# Reshaping a minibinder against a YCII-related domain-containing protein

The starting design was a three-helix minibinder of 77 residues, modelled with its first two helices lying against a helix of the target, a YCII-related domain-containing protein.

Target sequence: MFLVILRYQKSMEEVEKYLDDHVVFLEKYYSLNKFICSGRQNPRTGGIILSCGKDKEEINSIIKEDPFYKKDIAKYEIIEFIPTKYKDGFEEFI

Starting design: NVSPEEYNRNFLKFMQRLERRYETASPREARRIKRIAYKFFRVVEEYFYAEAKGDPEARRYFLAGARVAARIARSKR

Computed backbone of the complex, before any changes:
């Protein structure tokens, strides 16, 4: 399972300019069952995506489709972790 | 991998969520929802519509989602 941490590299004005295109990208991968949840960080220095993609190679390929990647709006950190504890019902994502 | 039927069902679900939000949205949020609905309809049309031509259930879900997207787009909010 993957935690993708986005760190904004440009002004909030540039982020907002492409935000709707970023939402469309997110929804594509929600519809493909690759993303579990996502949101902005607090404070809003970036975003976080929780992904059940196959492997890091797949996650890197998905990231390249993000408008925030294509426009250098964000840098991405990918952390793989193994869920060993979780609430009932989370099994569908493992 | 999701099937074309499952993908188009997820598309319909998302359009229905957007429509519910649209009904109570501020003017600014309503304009944003219109843009998102149109853009995502184009993603689905490009990505899986051709794969669904031989699958009646996938095609039905696509058309249902497209009708919701069209309702949002034609709204005068």
């Amino acid at each position: 399972m993957f935690l993708v941490i986005l760190r904004y590299q440009k002004s909030m004005e540039e982020v907002e300019k492409y935000l709707d295109d970023h939402v469309v990208f997110l929804e594509k991968y929600y519809s493909l069952n690759k993303f579990i949840c996502s949101g902005r960080q607090n404070p809003r220095t970036g975003g976080i995506i929780l992904s059940c993609g196959k492997d890091k190679e797949e996650i890197n390929s998905i990231i390249k489709e993000d408008p925030f990647y294509k426009k250098d709006i964000a840098k991405y950190e990918i952390i793989e972790f193994i869920p060993t504890k979780y609430k009932d019902g989370f099994e569908e994502f493992i | 991998n999701v099937s074309p039927e499952e993908y188009n069902r997820n598309f319909l679900k998302f359009m229905q969520r957007l429509e519910r939000r649209y009904e109570t949205a501020s003017p600014r949020e309503a304009r944003r929802i219109k843009r998102i609905a149109y853009k995502f309809f184009r993603v689905v049309e490009e990505y899986f519509y051709a794969e669904a031509k031989g699958d009646p259930e996938a095609r039905r879900y696509f058309l249902a989602g497209a009708r919701v997207a069209a309702r949002i787009a034609r709204s005068k909010r």

At the acidic end of the site, binder Arg32 and Arg35 formed salt bridges with target Asp20, and binder Lys39 with target Asp21. In the middle, binder Phe14, Ile36, Phe40 and Val43 covered a stretch including target Val23, Val24, Glu27 and Lys28, while binder Arg17 paired with that glutamate. At the far end, binder Val2, Glu6, Tyr7, Asn10 and Tyr47 gathered around target Ser31, Leu32 and Asn33.

All structures and binding outcomes here were computed, with nothing measured in the lab. Each variant was built on the baseline, the best design up to that point, and compared with it. Residues belong to the binder unless marked as the target's.

## Tyr22 to Ile

Changing Tyr22 to Ile was predicted to stabilize the complex greatly, and the variant became the baseline. Neither side chain at this helix 1 position made lasting contact with the target, so the contacts do not explain the gain. An effect on the binder's own packing is one possibility.

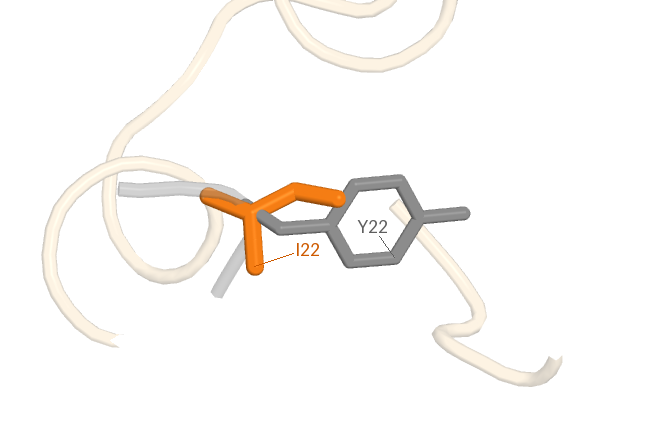
Tyr22 to Ile, with the old side chain gray and the new one orange; target residues, blue in close-ups, are too distant to appear. Dashes in these pictures mark polar contacts in a single prediction; the text follows the consensus of the predictions, so the two can differ.

## Val2 to Met and Val43 to Met

The variant combining Val2 to Met and Val43 to Met ranked far worse and was dropped. Val2, in the N-terminal loop, had rested against target Leu32 and Asn33, while Val43 in helix 2 only grazed target Val24 in this baseline. The variant could not be placed reliably on the target. Longer, more flexible methionines may have fitted poorly, but neither can be singled out.

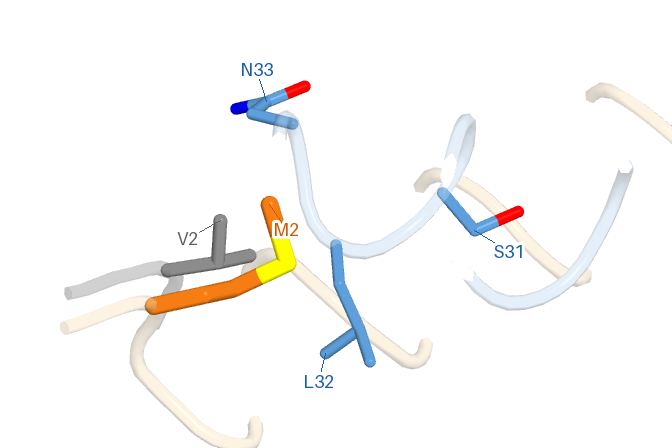
Val2 to Met beside target Ser31, Leu32 and Asn33.

## Glu5 to Pro, Arg28 to Ala and Leu63 to Glu

With Glu5 to Pro, Arg28 to Ala and Leu63 to Glu, predicted binding improved, and all three were kept. These positions, one in each helix, had no stable contact with the target before or after. Elsewhere, Tyr47 reached target Lys28 and Phe48 settled against target Ser31 and Leu32, while Tyr7 left that serine. The benefit was presumably indirect and cannot be assigned to one substitution.

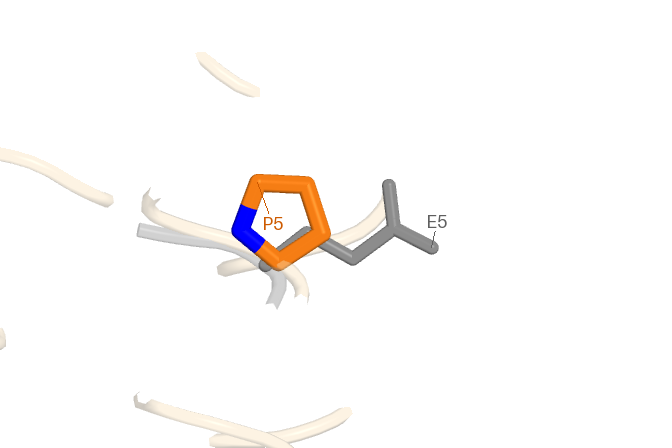
Glu5 to Pro, with no target residue near enough to show.

## Tyr7 to Ser, Lys39 to Met and Val43 to Ala

Together, Tyr7 to Ser, Lys39 to Met and Val43 to Ala sharply reduced predicted binding and were discarded. Met39 still lay against target Val24 but, being uncharged, lost the salt bridge to target Asp21. The small Ser7 and Ala43 only brushed the surface, where their predecessors had packed against target Leu32 and Lys28, respectively. Lost charge pairing and thinner packing could both have contributed.

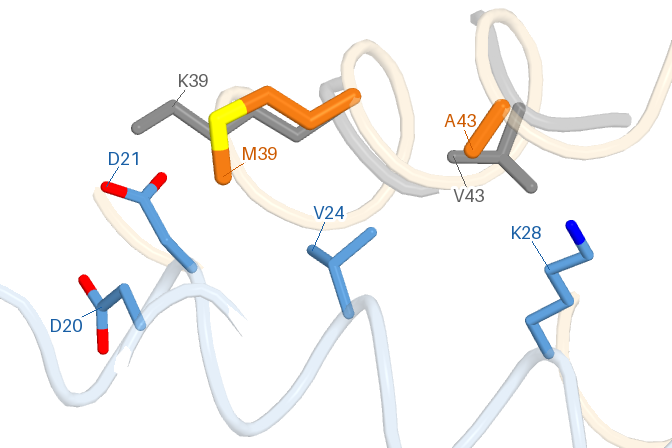
Lys39 to Met and Val43 to Ala near target Asp20, Asp21, Val24 and Lys28.

## Val2 to Ile and Asn8 to Leu

Substituting Val2 to Ile and Asn8 to Leu gave a design superior by the score, and a new baseline. Ile2 retained the hydrophobic contact with target Leu32 but not the contact with target Asn33. Position 8 in helix 1 stayed out of the interface. Tyr7 regained target Ser31, and the recently acquired contacts of Tyr47 and Phe48 disappeared. These shifts offer no clear explanation for the improvement.

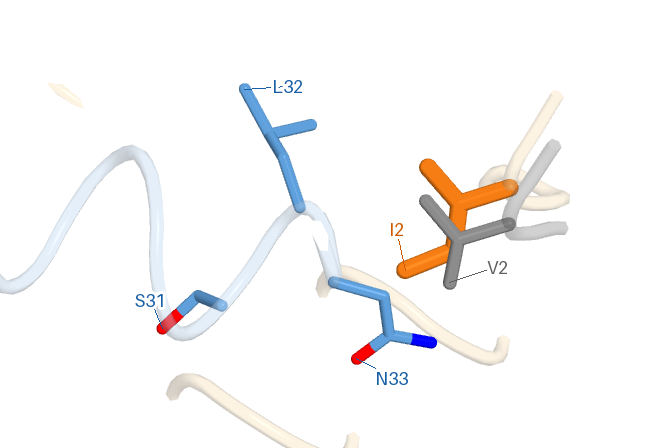
Val2 to Ile alongside target Ser31, Leu32 and Asn33.

## Phe14 to Leu and Arg32 to Lys

The pair Phe14 to Leu and Arg32 to Lys was predicted to destabilize the complex strongly and was not kept. Leu14 still met target Glu27. Lys32, however, lost arginine's salt bridge and close packing with target Asp20, and Ile36 also parted from that aspartate. Arginine's broad guanidinium group may hold a carboxylate here better than lysine's amine, though losing the aromatic ring at position 14 could also have mattered.

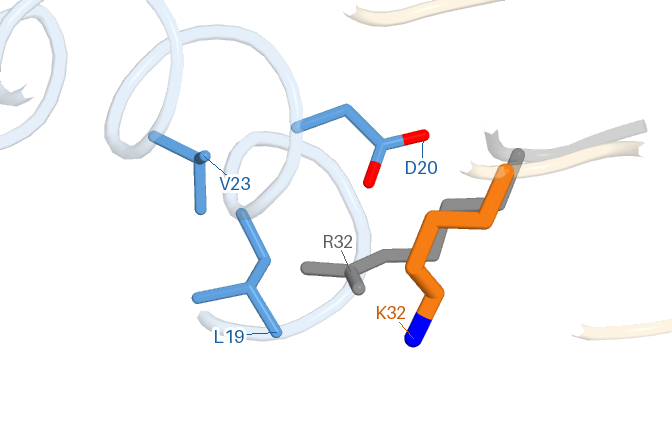
Arg32 to Lys with target Leu19, Asp20 and Val23.

## Ile2 to Arg, Phe14 to Asp and Ile36 to Arg

A variant carrying Ile2 to Arg, Phe14 to Asp and Ile36 to Arg ranked far worse, leaving the baseline in place. Charges replaced hydrophobic side chains that had covered target Leu32, Glu27, Asp20 and Val23. Asp14 might have repelled target Glu27, but no dependable bound arrangement emerged to support that idea.

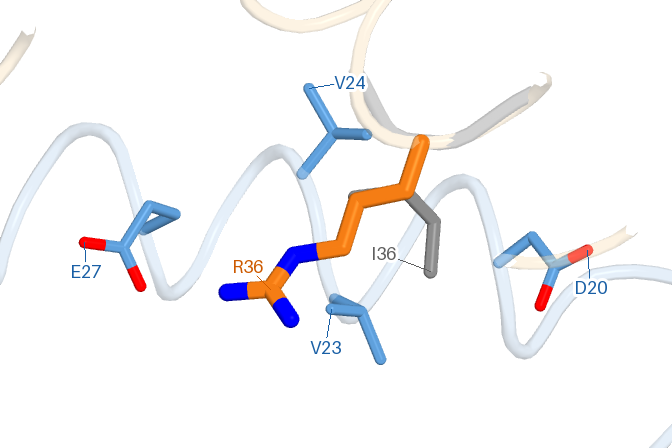
Ile36 to Arg, overlaid on the earlier design's pose, near target Asp20, Val23, Val24 and Glu27.

## Tyr7 to Gln and Met15 to Gln

Tyr7 to Gln and Met15 to Gln, both in helix 1, improved predicted binding and were carried forward. Gln7 stayed against target Leu32 but gave up target Ser31, while position 15 had no persistent contact either way. Phe11 now touched both of those target residues, and Asn1 hydrogen-bonded to target Lys34. Some contacts lapsed, including the hydrogen bond from Glu6 to target Asn33. The slimmer Gln7 may have let this end resettle, although Gln15 could share the credit.

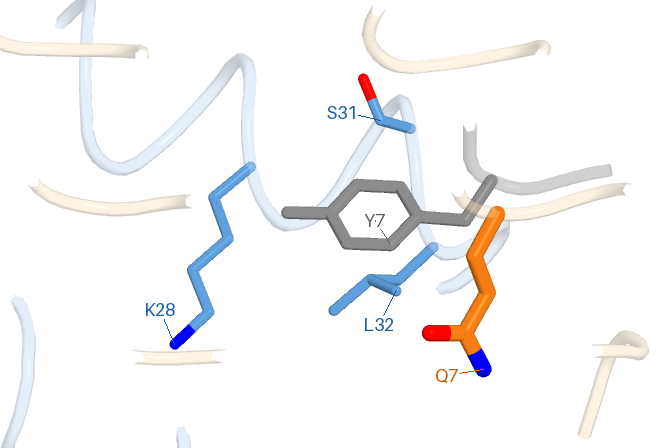
Tyr7 to Gln near target Lys28, Ser31 and Leu32.

## Asn10 to Gly, Phe14 to His and Tyr47 to Glu

Combining Asn10 to Gly, Phe14 to His and Tyr47 to Glu produced a design far inferior by the score, which was set aside. Gly10 lost hydrogen bonds to target Asn33 and the backbone of target Ser31, and glycine also tends to weaken helices. His14 gained a hydrogen bond to target Glu27. Glu47 formed a salt bridge with target Lys28, but left target Leu32 and sat near the like-charged target Glu65. The new polar contacts apparently did not offset the costs.

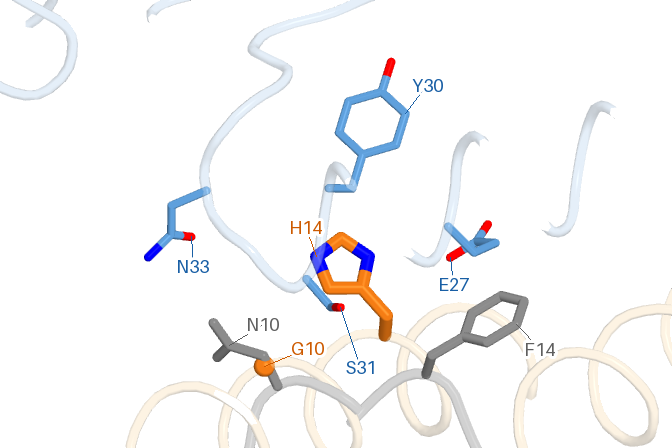
Phe14 to His and Asn10 to Gly with target Glu27, Tyr30, Ser31 and Asn33.

## Phe11 to Asn and Phe40 to Glu

After Phe11 to Asn and Phe40 to Glu, predicted binding fell steeply, and neither was retained. Phe11 had covered target Ser31 and Leu32, and Phe40 target Val24 and Glu27. The variant's placement was uncertain, but a carboxylate would plausibly be unwelcome between a valine and another acid.

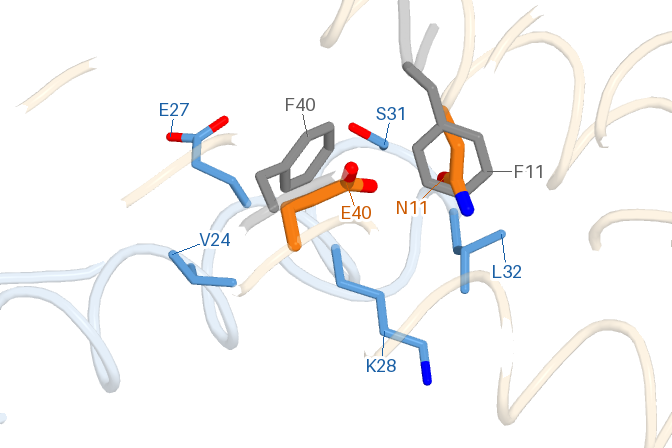
Phe40 to Glu and Phe11 to Asn, overlaid on the earlier design's pose, near target Val24, Glu27, Ser31 and Leu32.

## Ile2 to Val and Phe40 to Ile

Ile2 to Val with Phe40 to Ile ranked much worse, so the baseline stood. In that baseline Ile2 touched target Leu32 and Asn33, whereas Val2 reached only the asparagine. Ile40 kept the same partners as phenylalanine, target Val24 and Glu27. Both substitutions offered less hydrophobic surface, and either could have been responsible.

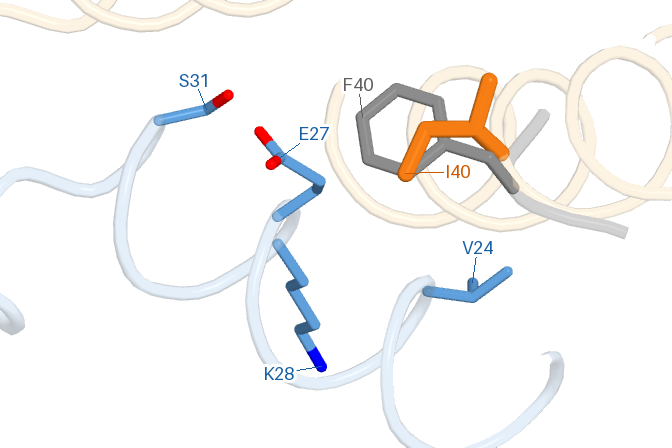
Phe40 to Ile facing target Val24, Glu27, Lys28 and Ser31.

## Phe11 to Ser

Phe11 to Ser left predicted binding essentially unchanged and was not adopted. Serine lost target Leu32 and only skimmed target Ser31, but Phe48 picked up target Lys28 and Ser31, and Ile36 regained target Val23. The ring at position 11 seemed dispensable, perhaps because other side chains compensated.

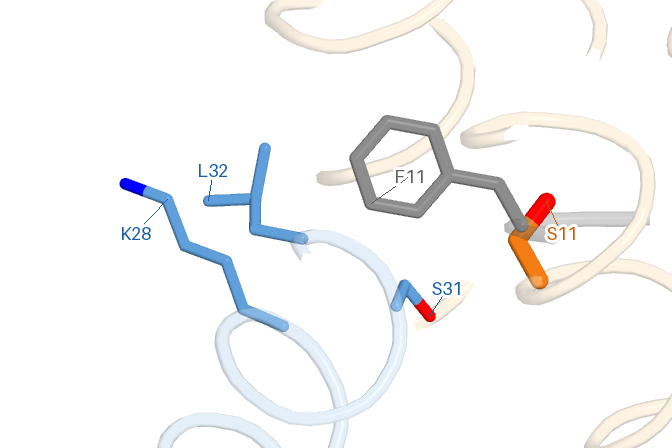
Phe11 to Ser beside target Lys28, Ser31 and Leu32.

## Ile2 to Val and Val44 to Phe

Pairing Ile2 to Val with Val44 to Phe was predicted to destabilize the complex substantially, and both were discarded. Phe44 in helix 2 reached target Lys28, Ser31 and Leu32, where valine had made no consistent contact. Meanwhile Phe11 lost its contacts, Asn1 its hydrogen bond, and position 2 its hold on target Leu32. The new ring may have crowded this end, but the shorter Val2 is also a candidate.

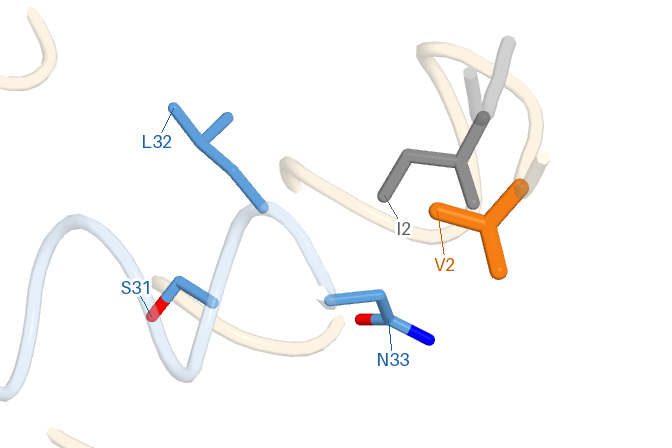
Ile2 to Val near target Ser31, Leu32 and Asn33.

## Ile36 to Trp

On its own, Ile36 to Trp greatly reduced predicted binding and was rejected. Ile36 had sat against target Asp20, and with tryptophan no trustworthy binding geometry was found. The bulky indole was probably too large for this spot on helix 2.

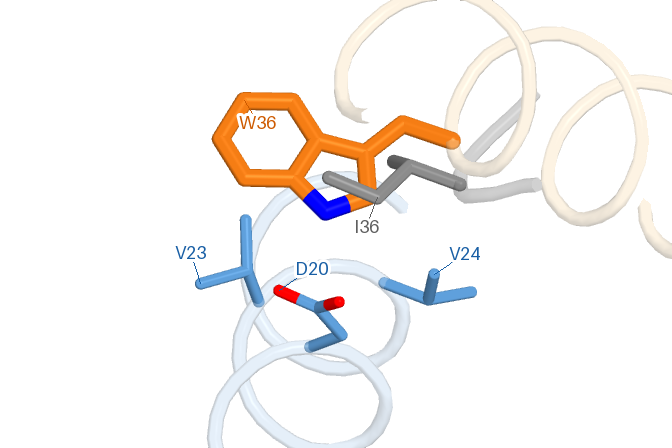
Ile36 to Trp with target Asp20, Val23 and Val24.

## Glu6 to Pro

The Glu6 to Pro variant ranked worse and was not carried forward. A faint contact with target Asn33 vanished, Asn1 lost its hydrogen bond to target Lys34, and Ile2 left target Leu32. Proline restricts the backbone and lacks an amide hydrogen, so it may have altered the start of helix 1 and shifted the preceding loop.

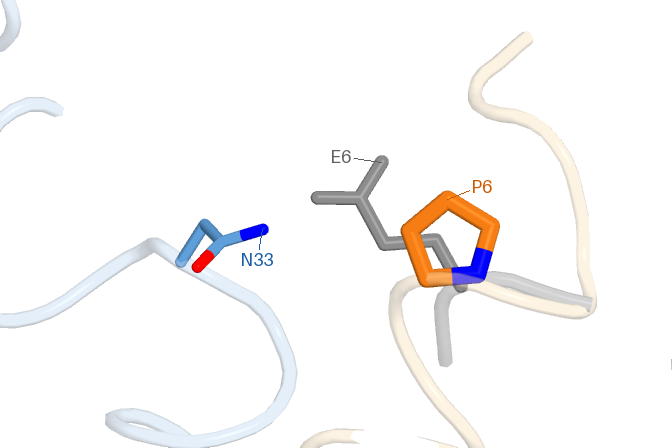
Glu6 to Pro next to target Asn33.

## Gln7 to Asn and Phe11 to Ser

Gln7 to Asn plus Phe11 to Ser proved inferior by the score, and the baseline remained. Asn7, one methylene shorter, hardly reached target Leu32, although Ser11 formed a hydrogen bond to target Ser31. Because Phe11 to Ser alone had been about neutral, the shortening at position 7 was the likelier cause, at least in this combination.

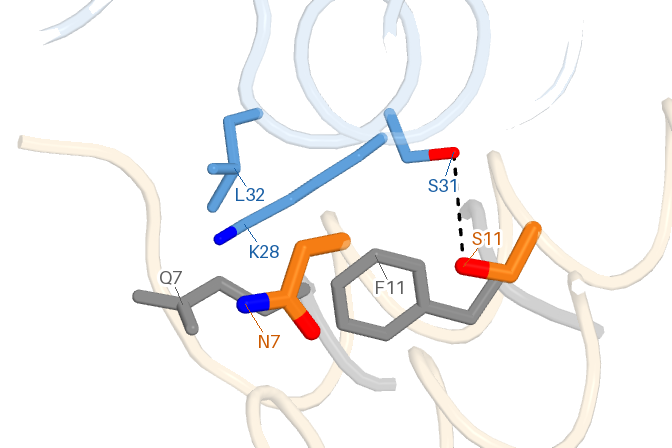
Phe11 to Ser and Gln7 to Asn near target Lys28, Ser31 and Leu32.

## The final design

The best design ranked far better than the start and had a confidently predicted interface. It carried Val2 to Ile, Glu5 to Pro, Tyr7 to Gln, Asn8 to Leu, Met15 to Gln, Tyr22 to Ile, Arg28 to Ala and Leu63 to Glu.

Final sequence: NISPPEQLRNFLKFQQRLERRIETASPAEARRIKRIAYKFFRVVEEYFYAEAKGDPEARRYFEAGARVAARIARSKR

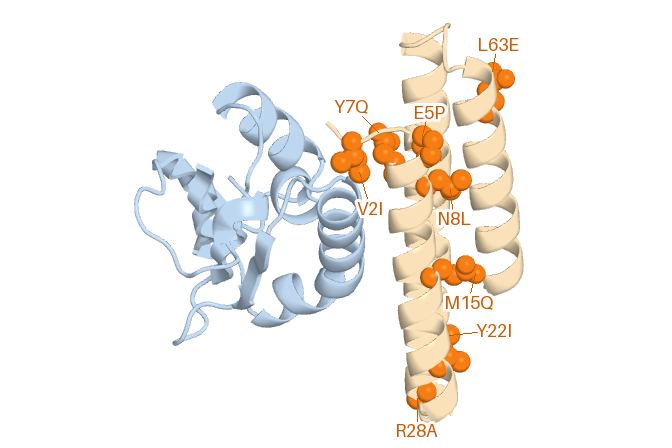
The final complex, with the target pale blue, the binder pale orange and side chains that differ from the start as orange spheres.

## What this target wants from a binder

The predictions favor positive side chains opposite the target's acids: Arg32 at target Asp20, Lys39 at target Asp21 and Arg17, which was never varied, at target Glu27. Alongside these they favor hydrophobic cover, with a compact Ile36, aromatic Phe14 and Phe40, and Val43 over target Val24 and Lys28. Around target Ser31 to Asn33, they favor Asn10 for hydrogen bonding, and side chains long enough to reach target Leu32, as Ile2, Gln7 and Tyr47 were. Phe11 appeared replaceable, while Ile22 showed that a position outside the interface can matter greatly.

The predictions most directly disfavor tryptophan at position 36 and proline at position 6. With less certainty, since these substitutions came in groups, they also disfavor putting charges at the hydrophobic positions, giving up the salt bridges, adding bulk at position 44, and trimming the side chains at positions 2 and 7 until they fall short of target Leu32.